Designing a nanobody against an Actinoplanes anti-anti-sigma factor

Target, the anti-anti-sigma factor (possibly one domain of it): MDFSIERDTDRAGKTTYLLLGGDFDRSAHRDLRRALKEAFSRARQGRVVLDMARVDELSSECVEVLLTGYTHALRGGHGYEVTNARGHVRLLLEATGLCPRREDDTLYAPVWLTGDVADAV

Binder, the starting nanobody: QVQLVESGGGSVQAGGSLRLSCAASGKTSGIIVNGWFRQAPGKEREGVAALFRRSGITYYADSVKGRFTVSLDNAKNTVYLQMNSLKPEDTALYYCAALAVESGGGKPETASNYWGQGTQVTVSA

Structure prediction before any mutation:
């Protein structure tokens, strides 16, 4: 299935955006992992934002990659945010803790993964 | 469906050790994260440890870091929590948990959380 990953860095160099599109099946996980590693390498102390507006499907392999991205960001002091997920993908990301369940939920952390911001599952 | 069964809880004096086990059965191939949680009387449930199955990355709550170790035996489908240097404040009901993401065979991916029934750990001064 077709997927795309486009990287875009803001003018200040503080935020790296990953624009994800299409169907992230099992075969996509290596490319996604590589893109995240590159984004964190370039960001150093900045933020990485994943834009999911055009994502139609996520495999379990890709969900794990996204979860490890959160843990890497926490350890490295990076901002890490998943935005614009919709439909079934949003529900999947909420269930895994990668997206907040409520609009006013400011805790961006997988709800059952441990760390400084653990929450109940 | 996944079933999780904890064992290994009990009573121990401060400074002692215990190893909790969490045996998983059923459709376990979809599990991507295993976790341990605990709930002390009158307190909210809190995360203790997590293990990412594909990468092997682990995480620990600050209160247990350096004292607890999570590990996996793939052959037995069993996740362990080794608890050393136990303190009275570690007294709680300990739950194992799993996050599974299932491929739907032409359906969208779904996520399910599974919980064991809990095993009591009591640490006396």
């Amino acid at each position: 299935m077709d997927f795309s990953i486009e990287r875009d860095t803001d003018r200040a160099g503080k935020t790296t955006y990953l624009l994800l599109g299409g169907d992230f099946d099992r075969s996509a996980h290596r490319d996604l992992r590589r893109a995240l590693k590159e984004a964190f390498s370039r960001a150093r102390q900045g933020r990485v934002v994943l834009d999911m507006a055009r994502v139609d499907e996520l495999s379990s392999e890709c969900v794990e990659v996204l979860l490890t991205g959160y843990t890497h960001a926490l350890r490295g002091g990076h901002g890490y945010e998943v935005t614009n997920a919709r439909g079934h993908v949003r529900l999947l990301l909420e269930a895994t803790g990668l997206c907040p369940r409520r609009e006013d939920d400011t805790l961006y952390a997988p709800v059952w993964l441990t760390g400084d911001v653990a929450d109940a599952v | 469906q996944v079933q999780l069964v904890e064992s290994g809880g009990g009573s121990v004096q401060a400074g002692g050790s215990l190893r909790l086990s969490c045996a998983a059965s059923g459709k376990t191939s979809g599990i991507i994260v295993n976790g341990w949680f605990r709930q002390a009387p009158g307190k909210e449930r809190e995360g203790v440890a997590a293990l990412f199955r594909r990468s092997g990355i682990t995480y620990y709550a600050d209160s247990v870091k350096g004292r607890f170790t999570v590990s996996l035996d793939n052959a037995k489908n069993t996740v362990y929590l080794q608890m050393n240097s136990l303190k009275p404040e570690d007294t709680a009901l300990y739950y194992c948990a799993a996050l599974a993401v299932e491929s739907g065979g032409g359906k969208p991916e779904t996520a399910s959380n599974y919980w064991g029934q809990g095993t009591q750990v009591t640490v006396s001064a």

The site is largely helical. Binder CDR2 lies along the target's stretch from S60 to R75, while CDR3 reaches target H88, L92, T96 and W112. Residues are numbered sequentially along each chain, not by an antibody scheme.

All structures and binding outcomes here are computed predictions, not laboratory measurements. Each variant is made from, and compared with, the parent sequence, meaning the best design so far.

1. Binder T58, in CDR2, makes a backbone hydrogen bond with target R75. Is the T58F variant predicted to bind the target more strongly? Prediction: No, it appears comparable, and T58 stays. F58 finds no lasting contact, so the ring seems to add nothing.

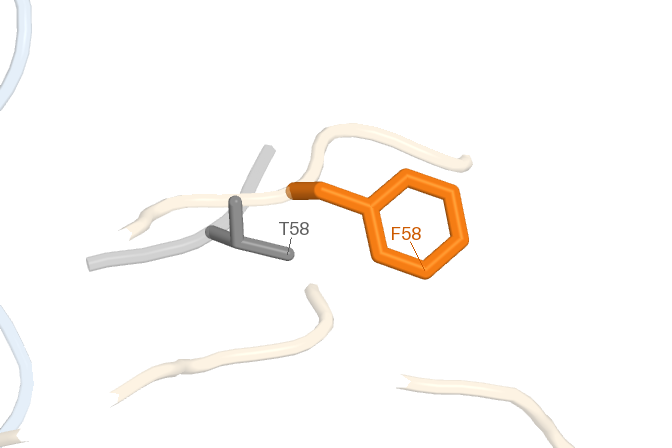
T58F, with the old side chain gray, the new one orange and no target residue (otherwise blue) near enough to draw. Dashes in these pictures mark polar contacts in a single prediction; the discussion ignores those that don't recur across predictions.

2. Binder L99, in CDR3, rests against target T96 and W112. Is L99I predicted to improve on the parent sequence? Prediction: No, it is roughly equal, and L99 stays. I99 keeps only W112, while binder N113 gains a hydrogen bond to the target's A95 backbone. A similar hydrophobic side chain apparently suffices.

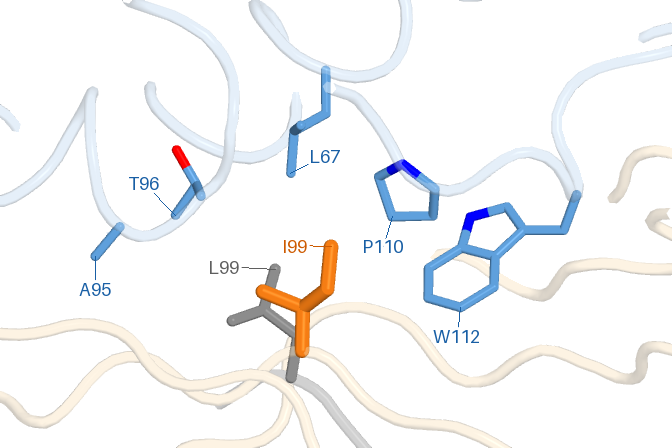
L99I beside target A95, T96 and W112.

3. L99S puts a small polar residue in place of that same leucine. Does it compromise recognition of the target? Prediction: Yes, recognition is compromised, and L99 stays. The binder cannot be placed reliably, so its contacts are uncertain. Since isoleucine is tolerated, the position probably needs hydrophobic bulk.

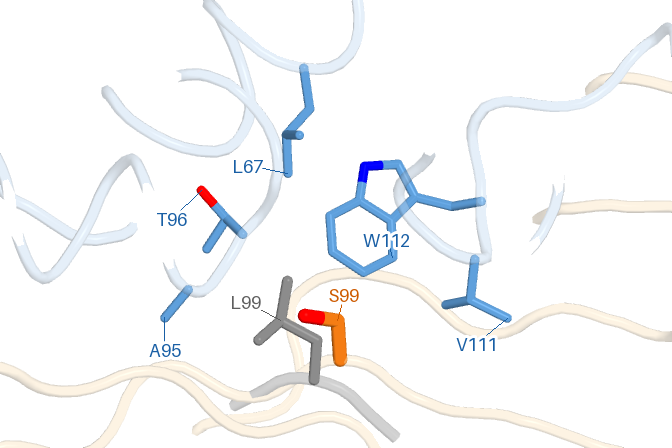
L99S with target L67, T96 and W112.

4. Binder F52, in CDR2, lies against target E64, L67, T68 and L113. Is F52I an improvement or a regression? Prediction: Neither; it performs on par, and F52 stays. I52 keeps E64 and L67, which may be enough, although the binder shifts and its R54 and S55 each lose a hydrogen bond.

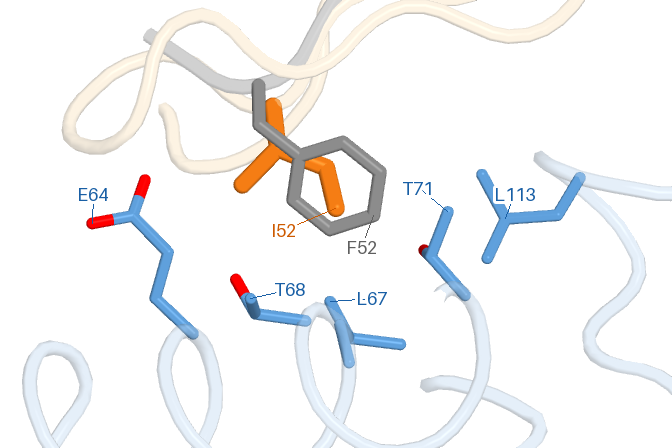
F52I beside target E64, L67 and T68.

5. Binder N113, in CDR3, only grazes target A95 and W112. Is N113Y predicted to bind more strongly? Prediction: Yes, it appears to, and it becomes the parent sequence. Y113 packs against target W112, suggesting that a larger side chain reaches this surface better. Binder Y60 and D62 also gain a backbone hydrogen bond and a salt bridge, respectively, with target R75.

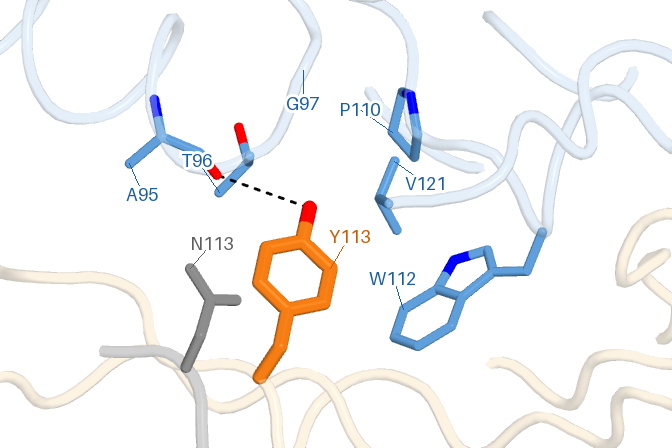
N113Y near target A95, T96 and W112.

6. Binder T110, in CDR3, brushes target L92. Would T110I be expected to improve on the parent sequence? Prediction: No, it is roughly equal, and T110 stays. I110 makes no persistent contact, so its hydrophobic surface probably goes unused.

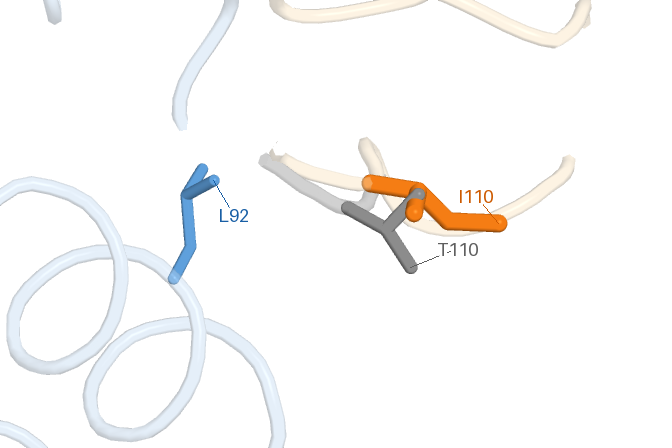
T110I with target L92.

7. Binder Y113 sits against target W112. Does Y113R compromise recognition? Prediction: No, recognition is about the same, and Y113 stays. R113 touches target V111 and forms a salt bridge with D119, but nears the target's positive R101. Binder D62 also loses its salt bridge, so gains and losses may cancel.

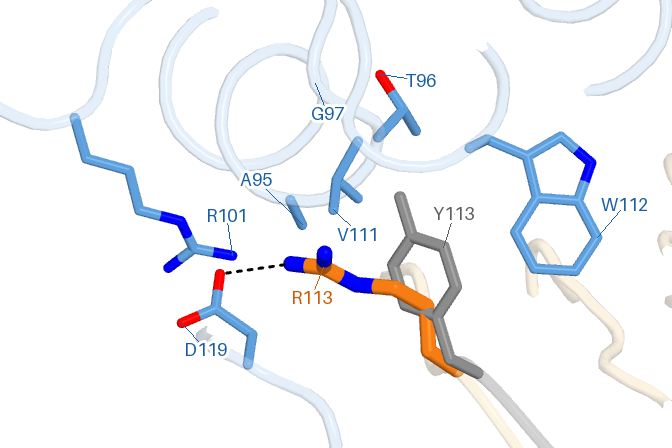
Y113R among target R101, V111, W112 and D119.

8. Binder Y59, in CDR2, contacts target T71, R75 and L113. In terms of binding, is Y59D an improvement or a regression? Prediction: A large improvement, and it joins N113Y in the parent sequence. D59 still touches T71 and now forms a salt bridge with R75. A negative charge likely suits this arginine better than a neutral ring does.

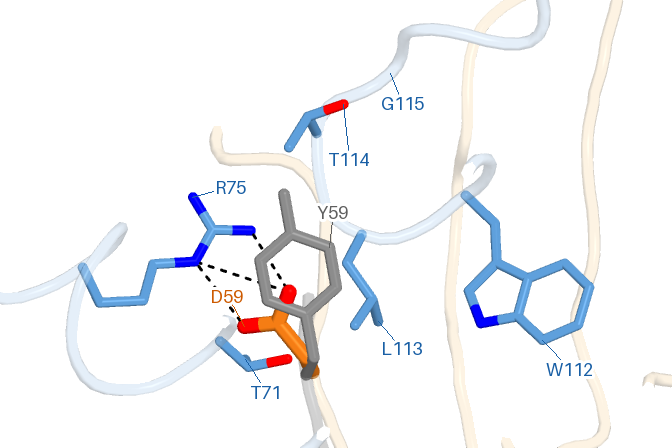
Y59D beside target T71, R75 and L113.

9. Binder R54, in CDR2, hydrogen bonds to target S60 and forms salt bridges with E61 and E64. Is R54Y predicted to bind more strongly? Prediction: Yes, it appears to, and the mutation is carried forward. Y54 gives up the salt bridges but keeps the hydrogen bonds and lies against all three residues. Binder A50 now touches target W112, and binder R53 gains a backbone hydrogen bond with E64. Fit may matter more than charge here.

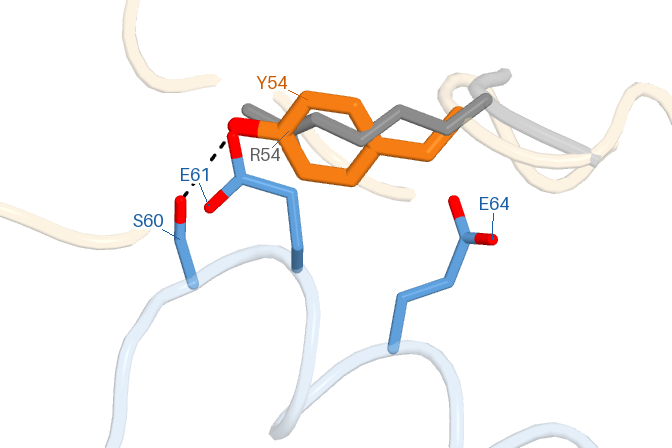
R54Y with target S60, E61 and E64.

10. Binder Y113 now contacts target T96, V111 and W112 and hydrogen bonds to the T96 backbone. Is Y113H predicted to be an improvement? Prediction: No, it is roughly equal, and Y113 stays. H113 touches the same residues without the hydrogen bond, which suggests that bond is dispensable.

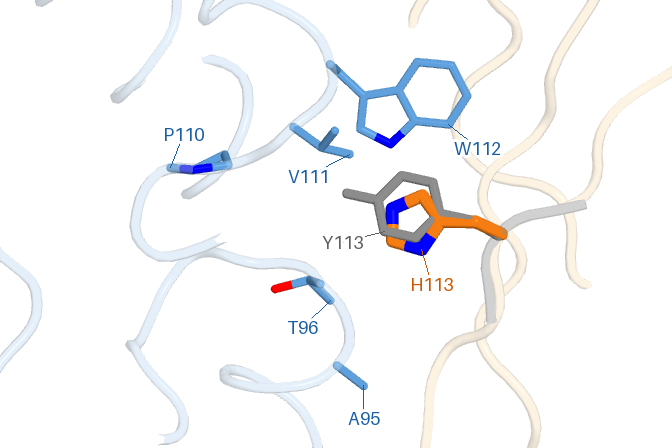
Y113H beside target T96, V111 and W112.

11. Binder A50, in CDR2, touches target W112. Does A50V compromise recognition? Prediction: No, recognition is essentially unaffected, and A50 stays. V50 meets target V111 and L113 instead, and binder V33 and F37 also trade W112 for its neighbors. The packing seems to rearrange without net benefit.

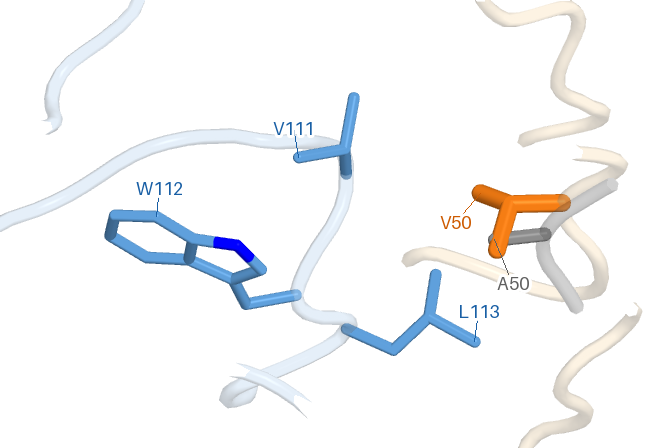
A50V near target V111, W112 and L113.

12. Binder A111, in CDR3, rests on target A95. Is A111V an improvement or a regression? Prediction: Neither; it performs on par, and the alanine stays. The valine also reaches target T96, but binder L99 and Y113 stop packing there, probably an even exchange.

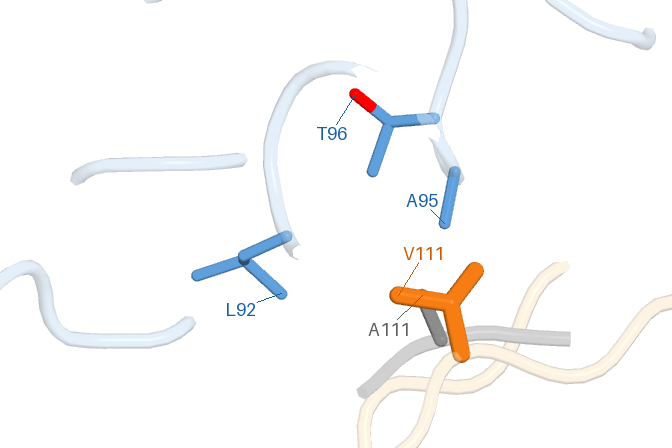
A111V with target L92, A95 and T96.

13. Binder F52 now covers target E64, L67 and T68. Is F52T predicted to bind more strongly? Prediction: No, it appears to bind far more weakly, and F52 stays. T52 touches target E64 and W112 but leaves L67 and T68. Binder Y54 also loses target S60, and binder D59 loses target T71. The tolerated isoleucine keeps L67, albeit in an earlier parent sequence, so hydrophobic contact there may be what matters.

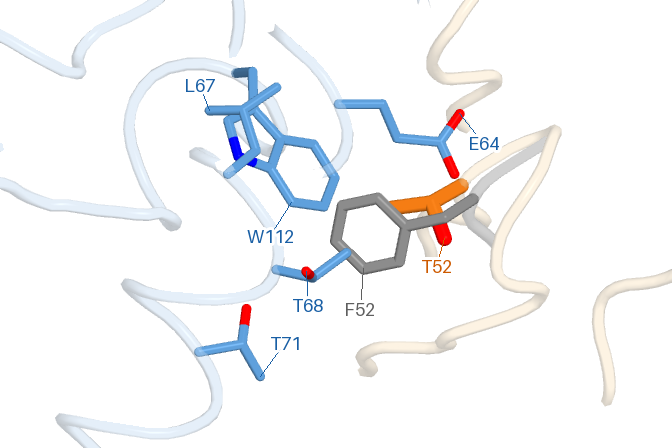
F52T beside target E64, L67, T68 and W112.

14. Binder Y113 contacts target T96, V111 and W112. With Y59D+R54Y now present, would Y113R be expected to improve on the parent sequence? Prediction: No, it is again roughly equal, and Y113 stays. R113 touches only W112, so modest packing on this patch may suffice.

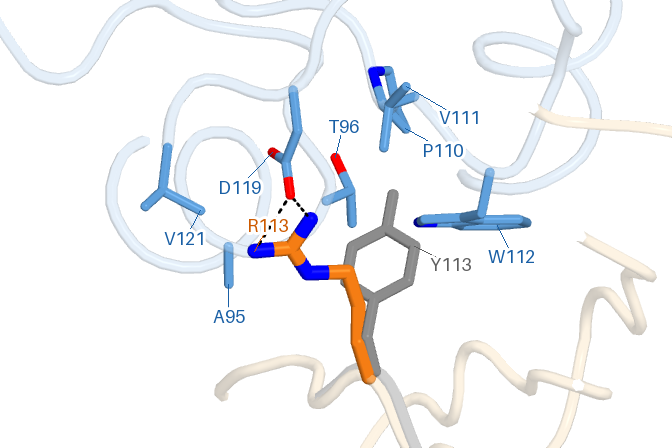
Y113R near target T96, V111, W112 and D119.

15. Binder P108, in CDR3, lies against target S59. Does P108R compromise recognition? Prediction: No, recognition is much the same, and P108 stays. R108 forms a salt bridge with target E57 and touches target H88. The contacts do not explain why this brings no gain.

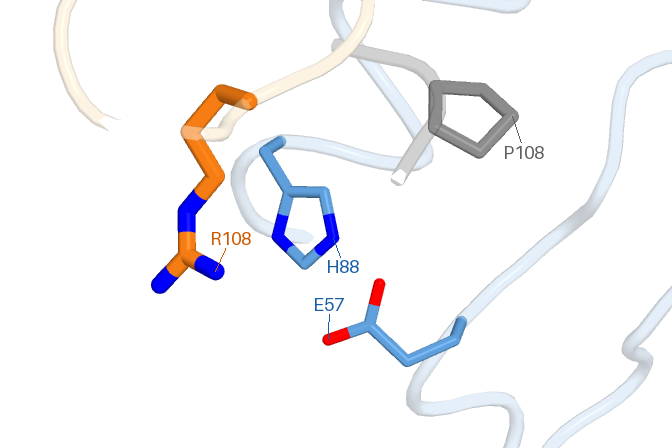
P108R with target E57 and H88, the old binder overlaid on the new pose.

16. Binder K107, in CDR3, scarcely reaches target D23 and E57. Is K107L an improvement or a regression? Prediction: Neither; it performs on par, and K107 stays. L107 has no stable partner on the target, and the lost charge probably contributes little.

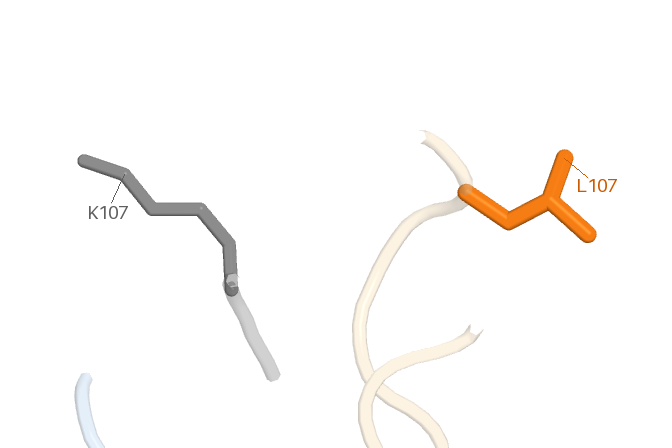
K107L, the old binder overlaid on the new pose, with no target residue near enough to draw.

The best design is R54Y+Y59D+N113Y, predicted to bind far better than the starting nanobody.

Final sequence: QVQLVESGGGSVQAGGSLRLSCAASGKTSGIIVNGWFRQAPGKEREGVAALFRYSGITDYADSVKGRFTVSLDNAKNTVYLQMNSLKPEDTALYYCAALAVESGGGKPETASYYWGQGTQVTVSA

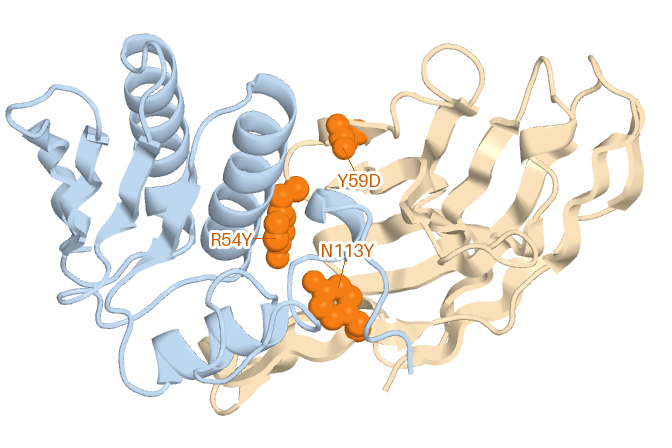
The final complex, with the target pale blue, the binder pale orange and the R54Y+Y59D+N113Y side chains as orange spheres.

The predictions favor a CDR2 matched to the target's S60 to R75 stretch. The largest gain comes from aspartate at binder position 59, facing target R75. Position 52 favors a sizable hydrophobic side chain over target L67, and position 54 favors tyrosine over arginine despite the target glutamates nearby.

Around target T96, V111 and W112, the predictions favor leucine or isoleucine at binder position 99 and a side chain larger than asparagine at 113, where tyrosine, histidine and arginine fare alike. Binder V33, F37 and A50 complete this patch.

The mutations tried at binder positions 50, 58, 107, 108, 110 and 111 bring no predicted gain, even when they add a salt bridge or hydrophobic surface. The changes to avoid are small polar residues at positions 52 and 99.